User: A lone loop phenylalanine sits in an otherwise helical site on the target, an RNA-binding protein from Bacillota.

The target sequence is: MTGKERAALRAKANSLEPLFQIGKGGVTEAVIAQTETAYNTKELIKIKVLPQSSPVSAREAARILAEETKSDIIQVIGGVLVLFRVNEQLRKKEQAKKKRAVAAANPKPEKPYYAKMKTEKGALRSFSDKKSKER

The starting minibinder is: SRAERLIRELRRLLASQPPEEYSNEVYELFAEVFGLARTEREARRIARAAARALADVGPPAVRIAGTFVERRLRRLQ

A model of the two together, with the target as the first chain:
């Protein structure tokens, strides 16, 4: 991970709300699994460690969680820690979403008249999209 | 069985919460369920029972069960 990428992640993390809090149990199996589950829909996670009740510091919690979840530690400031892990499946979904949004914003003309006449009736939808059989 | 009773309780709790806001109690109950497994065979059996029982709750609940079985198997090795 480059220093530029790390700085970008820190900037993005500044606007995040803590996803959950670590209290008197410290970093338990439940906490680790909650972190793992969050990665199914996120790549960047902020967690608050409650200093009055937690047996471990935010830095120690971050170290344990990063090891257990194979994550990068992006930031530890005060009682707050930020972790990052690439989610390739989420990135593929975001790529597909961007392609769809671009296509909607800049619709291609339908195929030339000759190609349109070869399309089956009732689904005069463009079949330029790989799955344009909607309707 | 004890695992089946806990899984039913877990199912009931999950049905009352949105997946993005599952409480710490949900994760603690999952940990209790899979903590019953003392062998790889038991962990896999509990995972199958959870997957069947939670199927109609939705994919997020089933994925969480998968996370717990993976972690439990790792601990048992």

How do they meet?

Expert: The structures and all effects on binding come from computational prediction, not measurement. The binder's second and fourth helices lie against a target helix bearing Glu29, Ala30, Ile32, Ala33, Gln34, Glu36 and Thr37, with the target's Glu68 and that loop residue, Phe20, nearby. Each variant is compared with the reference, the best design up to that point.

User: What does p.Tyr27Asn + p.Phe68Met do to the binder?

Expert: Tyr27, in the second helix, rests on the target's Ala30, Ala33, Gln34 and Thr37, and Phe68, in the fourth, on Ala30 and Ala33. Predicted affinity falls sharply, and no reliable bound structure emerges. Alanines leave a shallow surface that broad rings can cover, so losing both rings probably strips that cover, though their shares cannot be separated here.

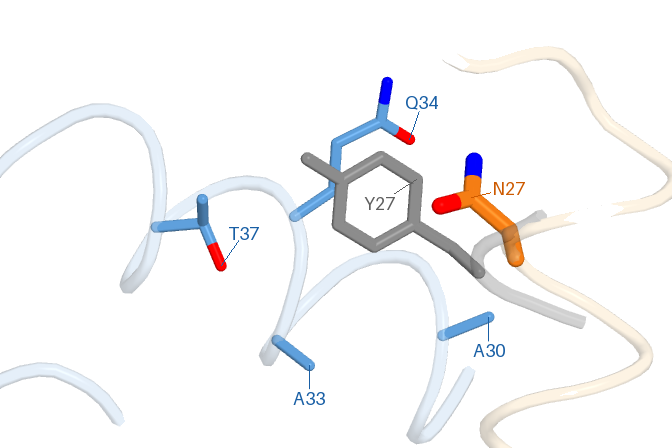
The p.Tyr27Asn substitution, laid onto the earlier pose by target Ala30, Ala33, Gln34 and Thr37, with the old side chain gray, the new one orange and target residues blue. In every panel, a dashed line is a polar contact in that particular model; the text goes by what most predictions agree on, which may be fewer bonds.

User: And p.Phe68Tyr?

Expert: This adds a hydroxyl to the ring lying over the target's Ala30 and Ala33. It is computed to be highly unfavorable, leaving the binder's placement uncertain. The hydroxyl may crowd the interface or become buried without a hydrogen-bond partner.

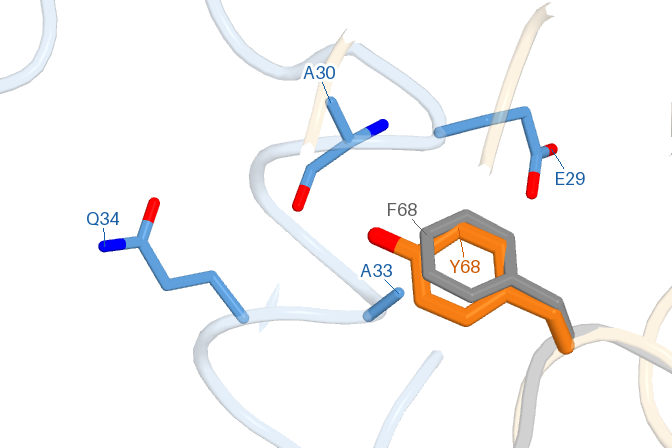
The p.Phe68Tyr variant on the earlier pose, with target Glu29, Ala30, Ala33 and Gln34.

User: What about p.Phe68Asn?

Expert: A small amide replaces the ring on those same target alanines. The substitution is predicted to be very harmful, with no dependable docking. Together with the tyrosine result, this suggests that the position needs a sizeable, wholly nonpolar side chain.

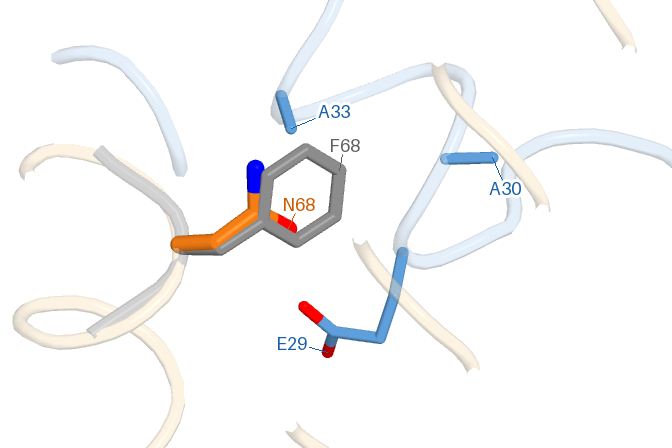
The p.Phe68Asn variant on the earlier pose, near target Glu29, Ala30 and Ala33.

User: How does p.Tyr27Met + p.Arg63His fare?

Expert: Tyr27 spans the target helix from Ala30 to Thr37, while Arg63, in the binder's fourth helix, has no lasting contact. Predicted affinity drops steeply, and the complex cannot be modelled with confidence. Exchanging a flat ring for a flexible chain is the likelier cause, but the pair does not isolate it.

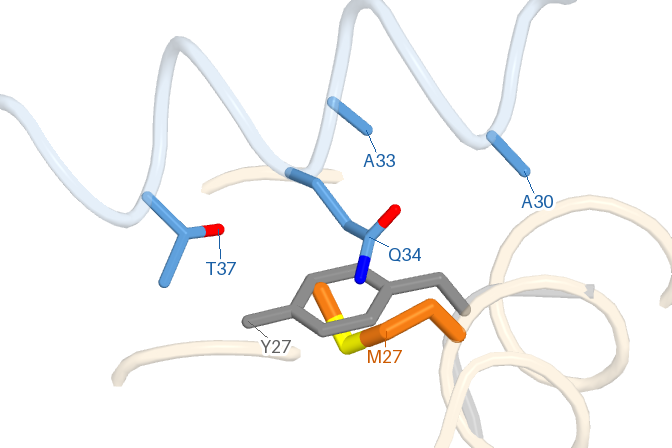
Close-up of p.Tyr27Met with target Ala30, Ala33, Gln34 and Thr37.

User: What happens with p.Arg74Asn?

Expert: Arg74 sits in the binder's fourth helix without consistently touching the target. The substitution is predicted to be harmless but no improvement, so the reference stays. Asparagine makes no stable contact either, and the positive charge appears dispensable.

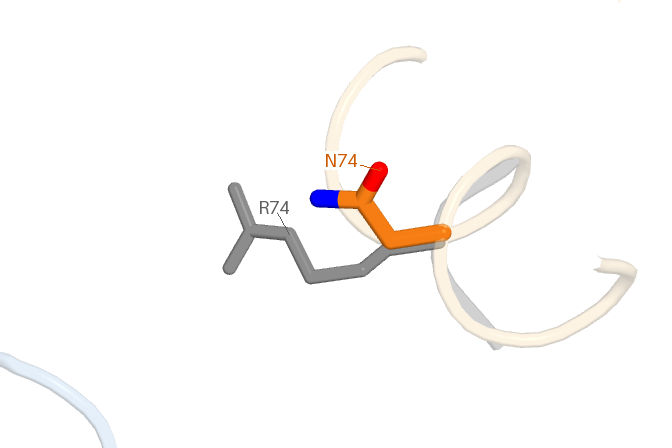
The p.Arg74Asn substitution, with the old binder laid onto the new pose and no target residue close enough to draw.

User: And p.Arg74Met?

Expert: The same noncontacting arginine becomes a nonpolar residue. Predicted affinity rises, and this variant becomes the reference. Met74 also stays clear of the target, so contacts do not explain the gain. Methionine suits helices better than asparagine does, which might matter, but that is conjecture.

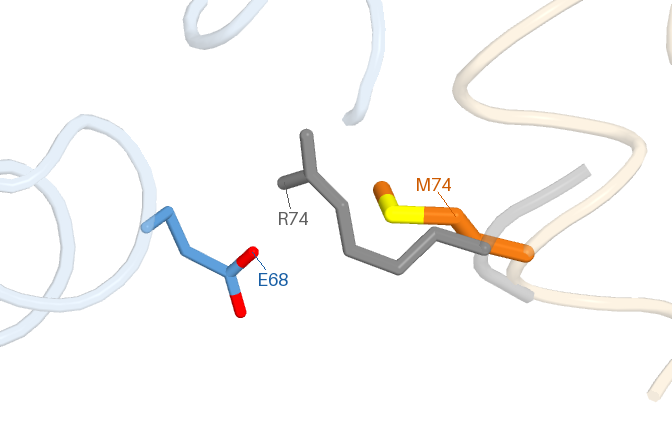
Close-up of p.Arg74Met with target Glu68.

User: What comes of p.Ile64Val + p.Phe68Asn?

Expert: In the binder's fourth helix, Ile64 leans on the target's Thr37 and Phe68 covers Ala30 and Ala33. The pair is computed to be strongly unfavorable and yields no trustworthy arrangement. Asn68 alone already has that effect, so little can be learned about valine.

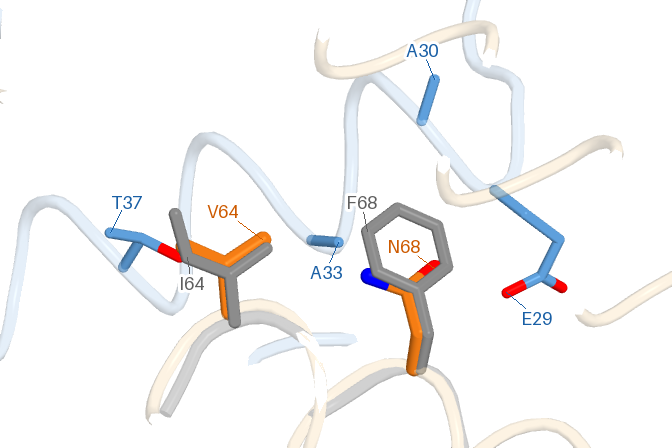
The p.Ile64Val + p.Phe68Asn variant on the earlier pose, with target Glu29, Ala30, Ala33 and Thr37.

User: What about p.Asn24Thr?

Expert: Asn24, in the binder's second helix, hydrogen-bonds to the target's Gln34 in the starting model but only grazes it in the current reference. The substitution is predicted to be helpful and is carried forward. Thr24 forms a hydrogen bond to Gln34, perhaps because its shorter, branched side chain holds a polar group more steadily in place.

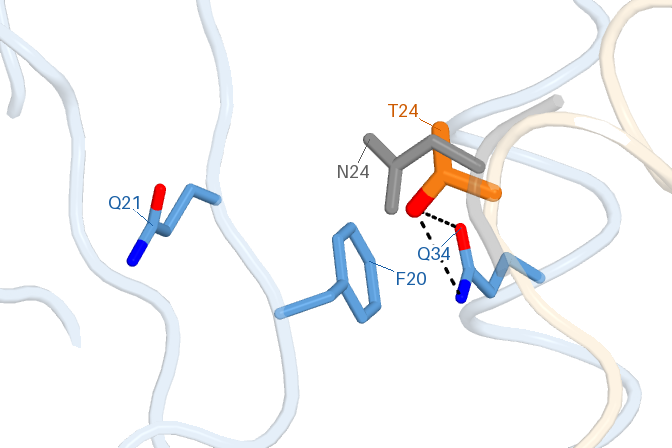
Close-up of p.Asn24Thr with target Phe20, Gln21 and Gln34.

User: How does p.Tyr27Leu compare?

Expert: Leucine replaces the ring that lies across the target's Ala30, Ala33, Gln34 and Thr37. Predicted affinity falls a long way, and no clear binding mode remains. Hydrophobicity alone seems insufficient, since leucine lacks tyrosine's reach and flat face.

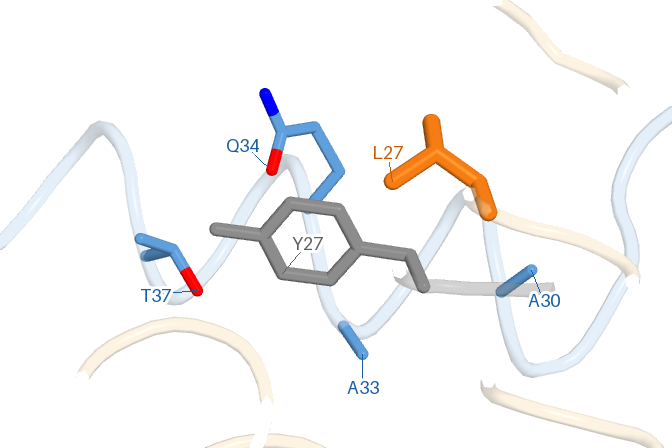
Close-up of p.Tyr27Leu with target Ala30, Ala33, Gln34 and Thr37.

User: And p.Ser23Thr + p.Glu28Gln?

Expert: Ser23, in a binder loop, brushes the target's Gln34, and Glu28, in the second helix, brushes Ala30. The combination is computed to be unfavorable. Thr23 loses that faint contact, while Gln28 keeps its own. Such small differences do not readily explain the decline or show which substitution causes it.

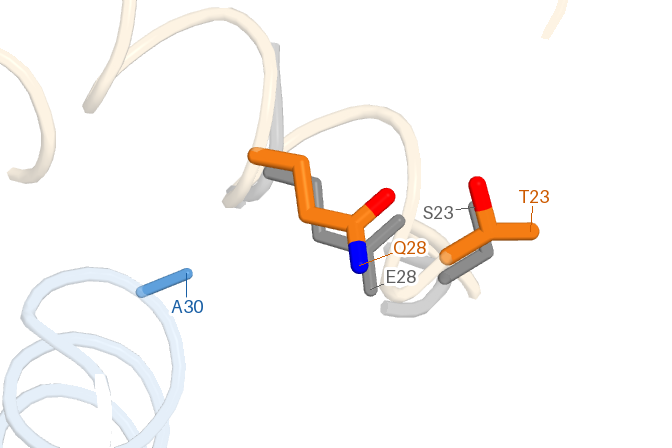
Close-up of p.Ser23Thr + p.Glu28Gln with target Ala30.

User: What does p.Arg63Gln + p.Thr67Ile do?

Expert: Both lie in the binder's fourth helix, where Arg63 now just reaches the target's Asn40 and Thr67 sits against Ala33. Predicted affinity rises, making this the new reference. Gln63 has no persistent contact, while Ile67 presses on Glu36 as well as Ala33. A larger nonpolar side chain plausibly fits the alanine and the glutamate's carbon stem better, although neither substitution can take sole credit.

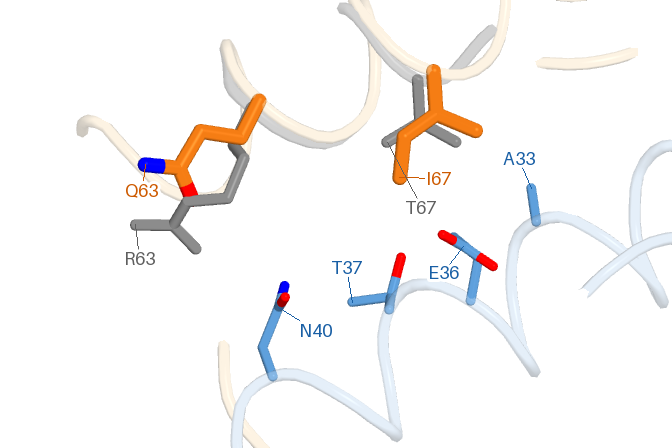
Close-up of p.Arg63Gln + p.Thr67Ile with target Ala33, Glu36, Thr37 and Asn40.

User: What about p.Thr24Ile + p.Arg75Glu?

Expert: Thr24 hydrogen-bonds to the target's Gln34, and Arg75, in the fourth helix, forms salt bridges with the target's Glu29 and Glu68. This pair is predicted to be severely harmful. Ile24 rests on the target's Ala30 and Val31 instead, and Glu75 brings negative charge close to Glu29. The binder's Gln63 gains a hydrogen bond to target Asn40, but its Ala31 and Phe68 lose target Ala30, and its Ile67 loses Ala33. Repulsion, the missing Gln34 bond, or both may shift the binder.

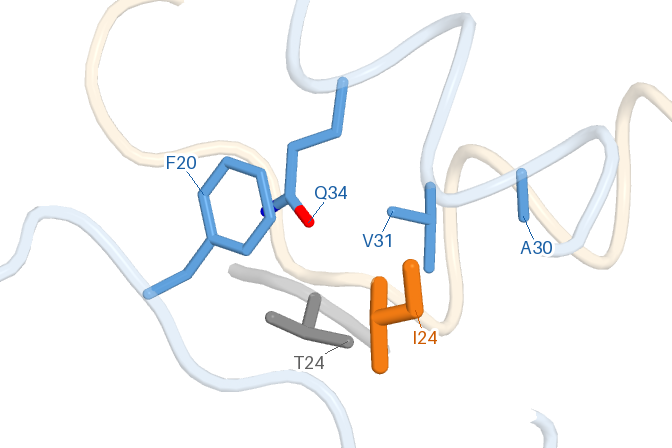
Close-up of p.Thr24Ile with target Phe20, Ala30, Val31 and Gln34.

User: How does p.Tyr27Gln fare?

Expert: A flexible amide takes the place of the ring covering the target's Ala30, Ala33, Gln34 and Thr37. It is computed to be highly unfavorable, with the binder's position unresolved. Glutamine can hydrogen-bond, but presumably cannot supply the same broad packing surface.

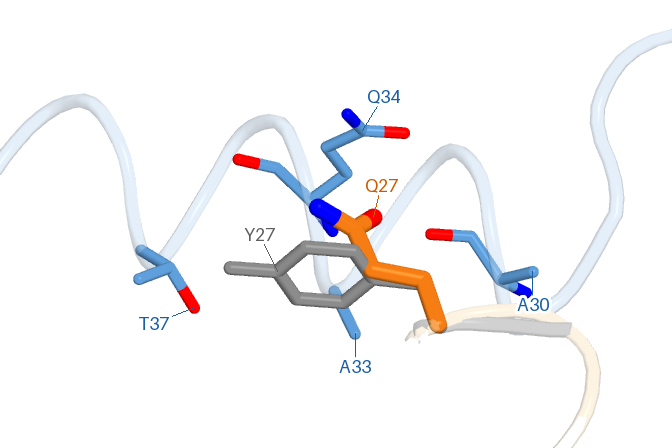
The p.Tyr27Gln variant on the earlier pose, with target Ala30, Ala33, Gln34 and Thr37.

User: And p.Thr24Tyr + p.Tyr27Leu?

Expert: Thr24 bonds to the target's Gln34, and Tyr27 lies along the same target helix, about a turn further on in the binder. Predicted affinity plunges, and no convincing complex forms. A tyrosine at 24 does not make up for the one lost at 27, though its own effect is hidden because Leu27 alone is already so damaging.

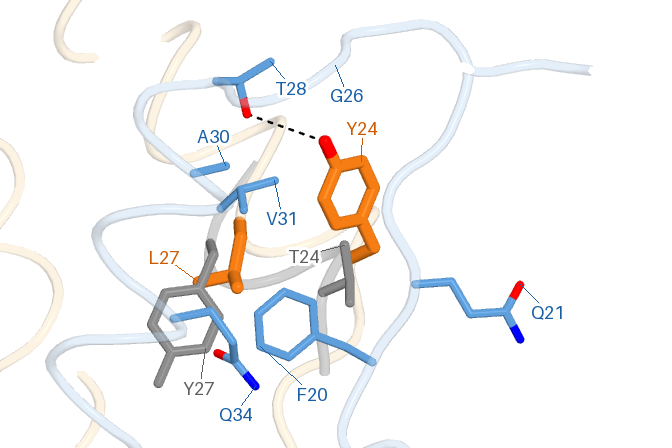
Close-up of p.Thr24Tyr + p.Tyr27Leu with target residues including Phe20, Ala30, Val31 and Gln34.

User: What happens with p.Arg75Ser?

Expert: Arg75 pairs with the target's Glu29 and Glu68. Its replacement is predicted to be harmless, with no real gain, and the reference is unchanged. Ser75 makes no regular contact, so those salt bridges appear expendable, perhaps because the binder's Arg71 engages the same glutamates. This also suggests that merely losing Arg75 does not explain the result with Ile24 and Glu75.

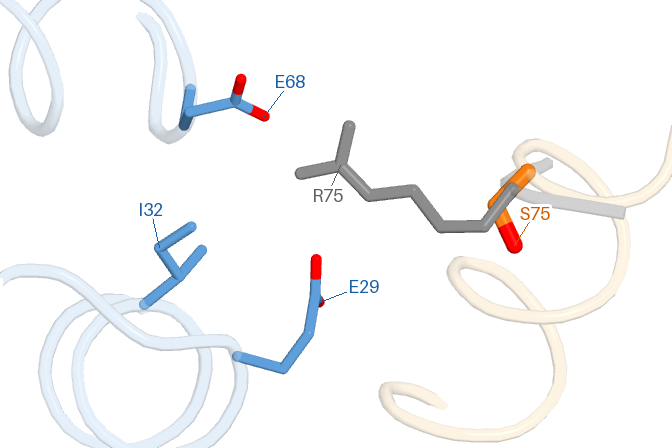
Close-up of p.Arg75Ser with target Glu29, Ile32 and Glu68.

User: What about p.Arg71His?

Expert: Arg71, in the binder's fourth helix, forms salt bridges with the target's Glu29 and Glu68 and lies against Ile32. Predicted affinity falls heavily. His71 touches and hydrogen-bonds to Glu29 but misses Glu68 and Ile32, and the binder's Ala31 loses target Ala30. Histidine is shorter and mostly uncharged, so it probably cannot both span the acidic pair and offset its charge.

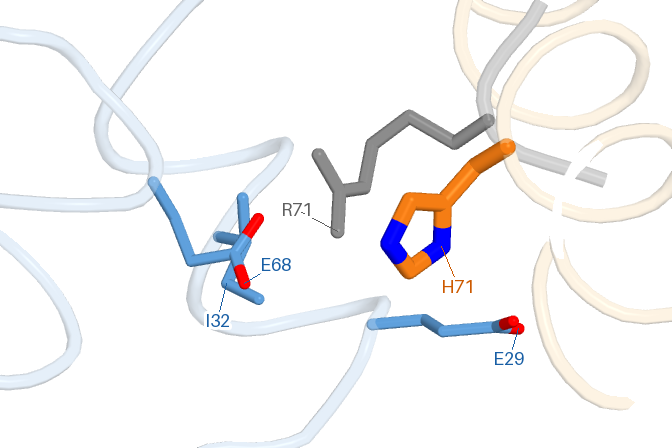
Close-up of p.Arg71His with target Glu29, Ile32 and Glu68.

User: And p.Tyr27His?

Expert: A smaller, more polar ring replaces the one over the target's Ala30, Ala33, Gln34 and Thr37. The substitution is computed to be strongly unfavorable. His27 still contacts Ala30, Ala33 and Gln34 and hydrogen-bonds to Thr37, while the binder's Arg75 loses its salt bridge to target Glu68. These contacts hardly explain so large a drop, but the size and nonpolar area of tyrosine's ring may matter more than the partners it touches.

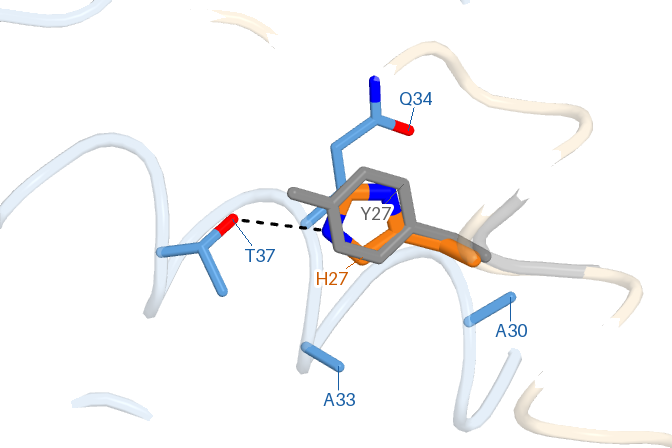
Close-up of p.Tyr27His with target Ala30, Ala33, Gln34 and Thr37.

User: Which design is best overall?

Expert: It is the one carrying p.Asn24Thr + p.Arg63Gln + p.Thr67Ile + p.Arg74Met. Its predicted affinity is far above that of the start, and its interface is modelled with confidence.

Its sequence is: SRAERLIRELRRLLASQPPEEYSTEVYELFAEVFGLARTEREARRIARAAARALADVGPPAVQIAGIFVERRLMRLQ

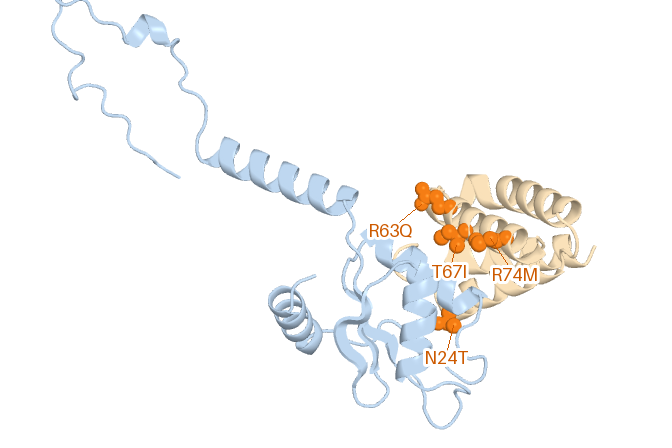
The whole final complex, with the target pale blue, the binder pale orange and side chains that differ from the start as orange spheres.

User: So what does this target want from a binder?

Expert: The predictions favor broad aromatic cover over the target's Ala30 and Ala33, supplied by tyrosine at binder position 27 and phenylalanine at 68. They also favor a long, positive arginine at 71, reaching the target's Glu29 and Glu68 while resting on Ile32.

Around that core, they favor a small hydrogen-bonding threonine at binder position 24, facing target Gln34. The binder's Ala31 adds packing on target Ala30 and its Ile64 on Thr37, though neither is varied alone. Isoleucine at 67, against target Ala33 and Glu36, is favored in combination with glutamine at 63. Methionine at 74 is predicted to help without a steady contact, and position 75 tolerates serine.

They argue against smaller or nonaromatic residues at binder position 27, polar groups at 68 and histidine at 71. With less certainty, because the substitutions come in pairs, they also discourage negative charge at 75 near target Glu29, giving up the hydrogen bond at 24, and combining threonine at 23 with glutamine at 28.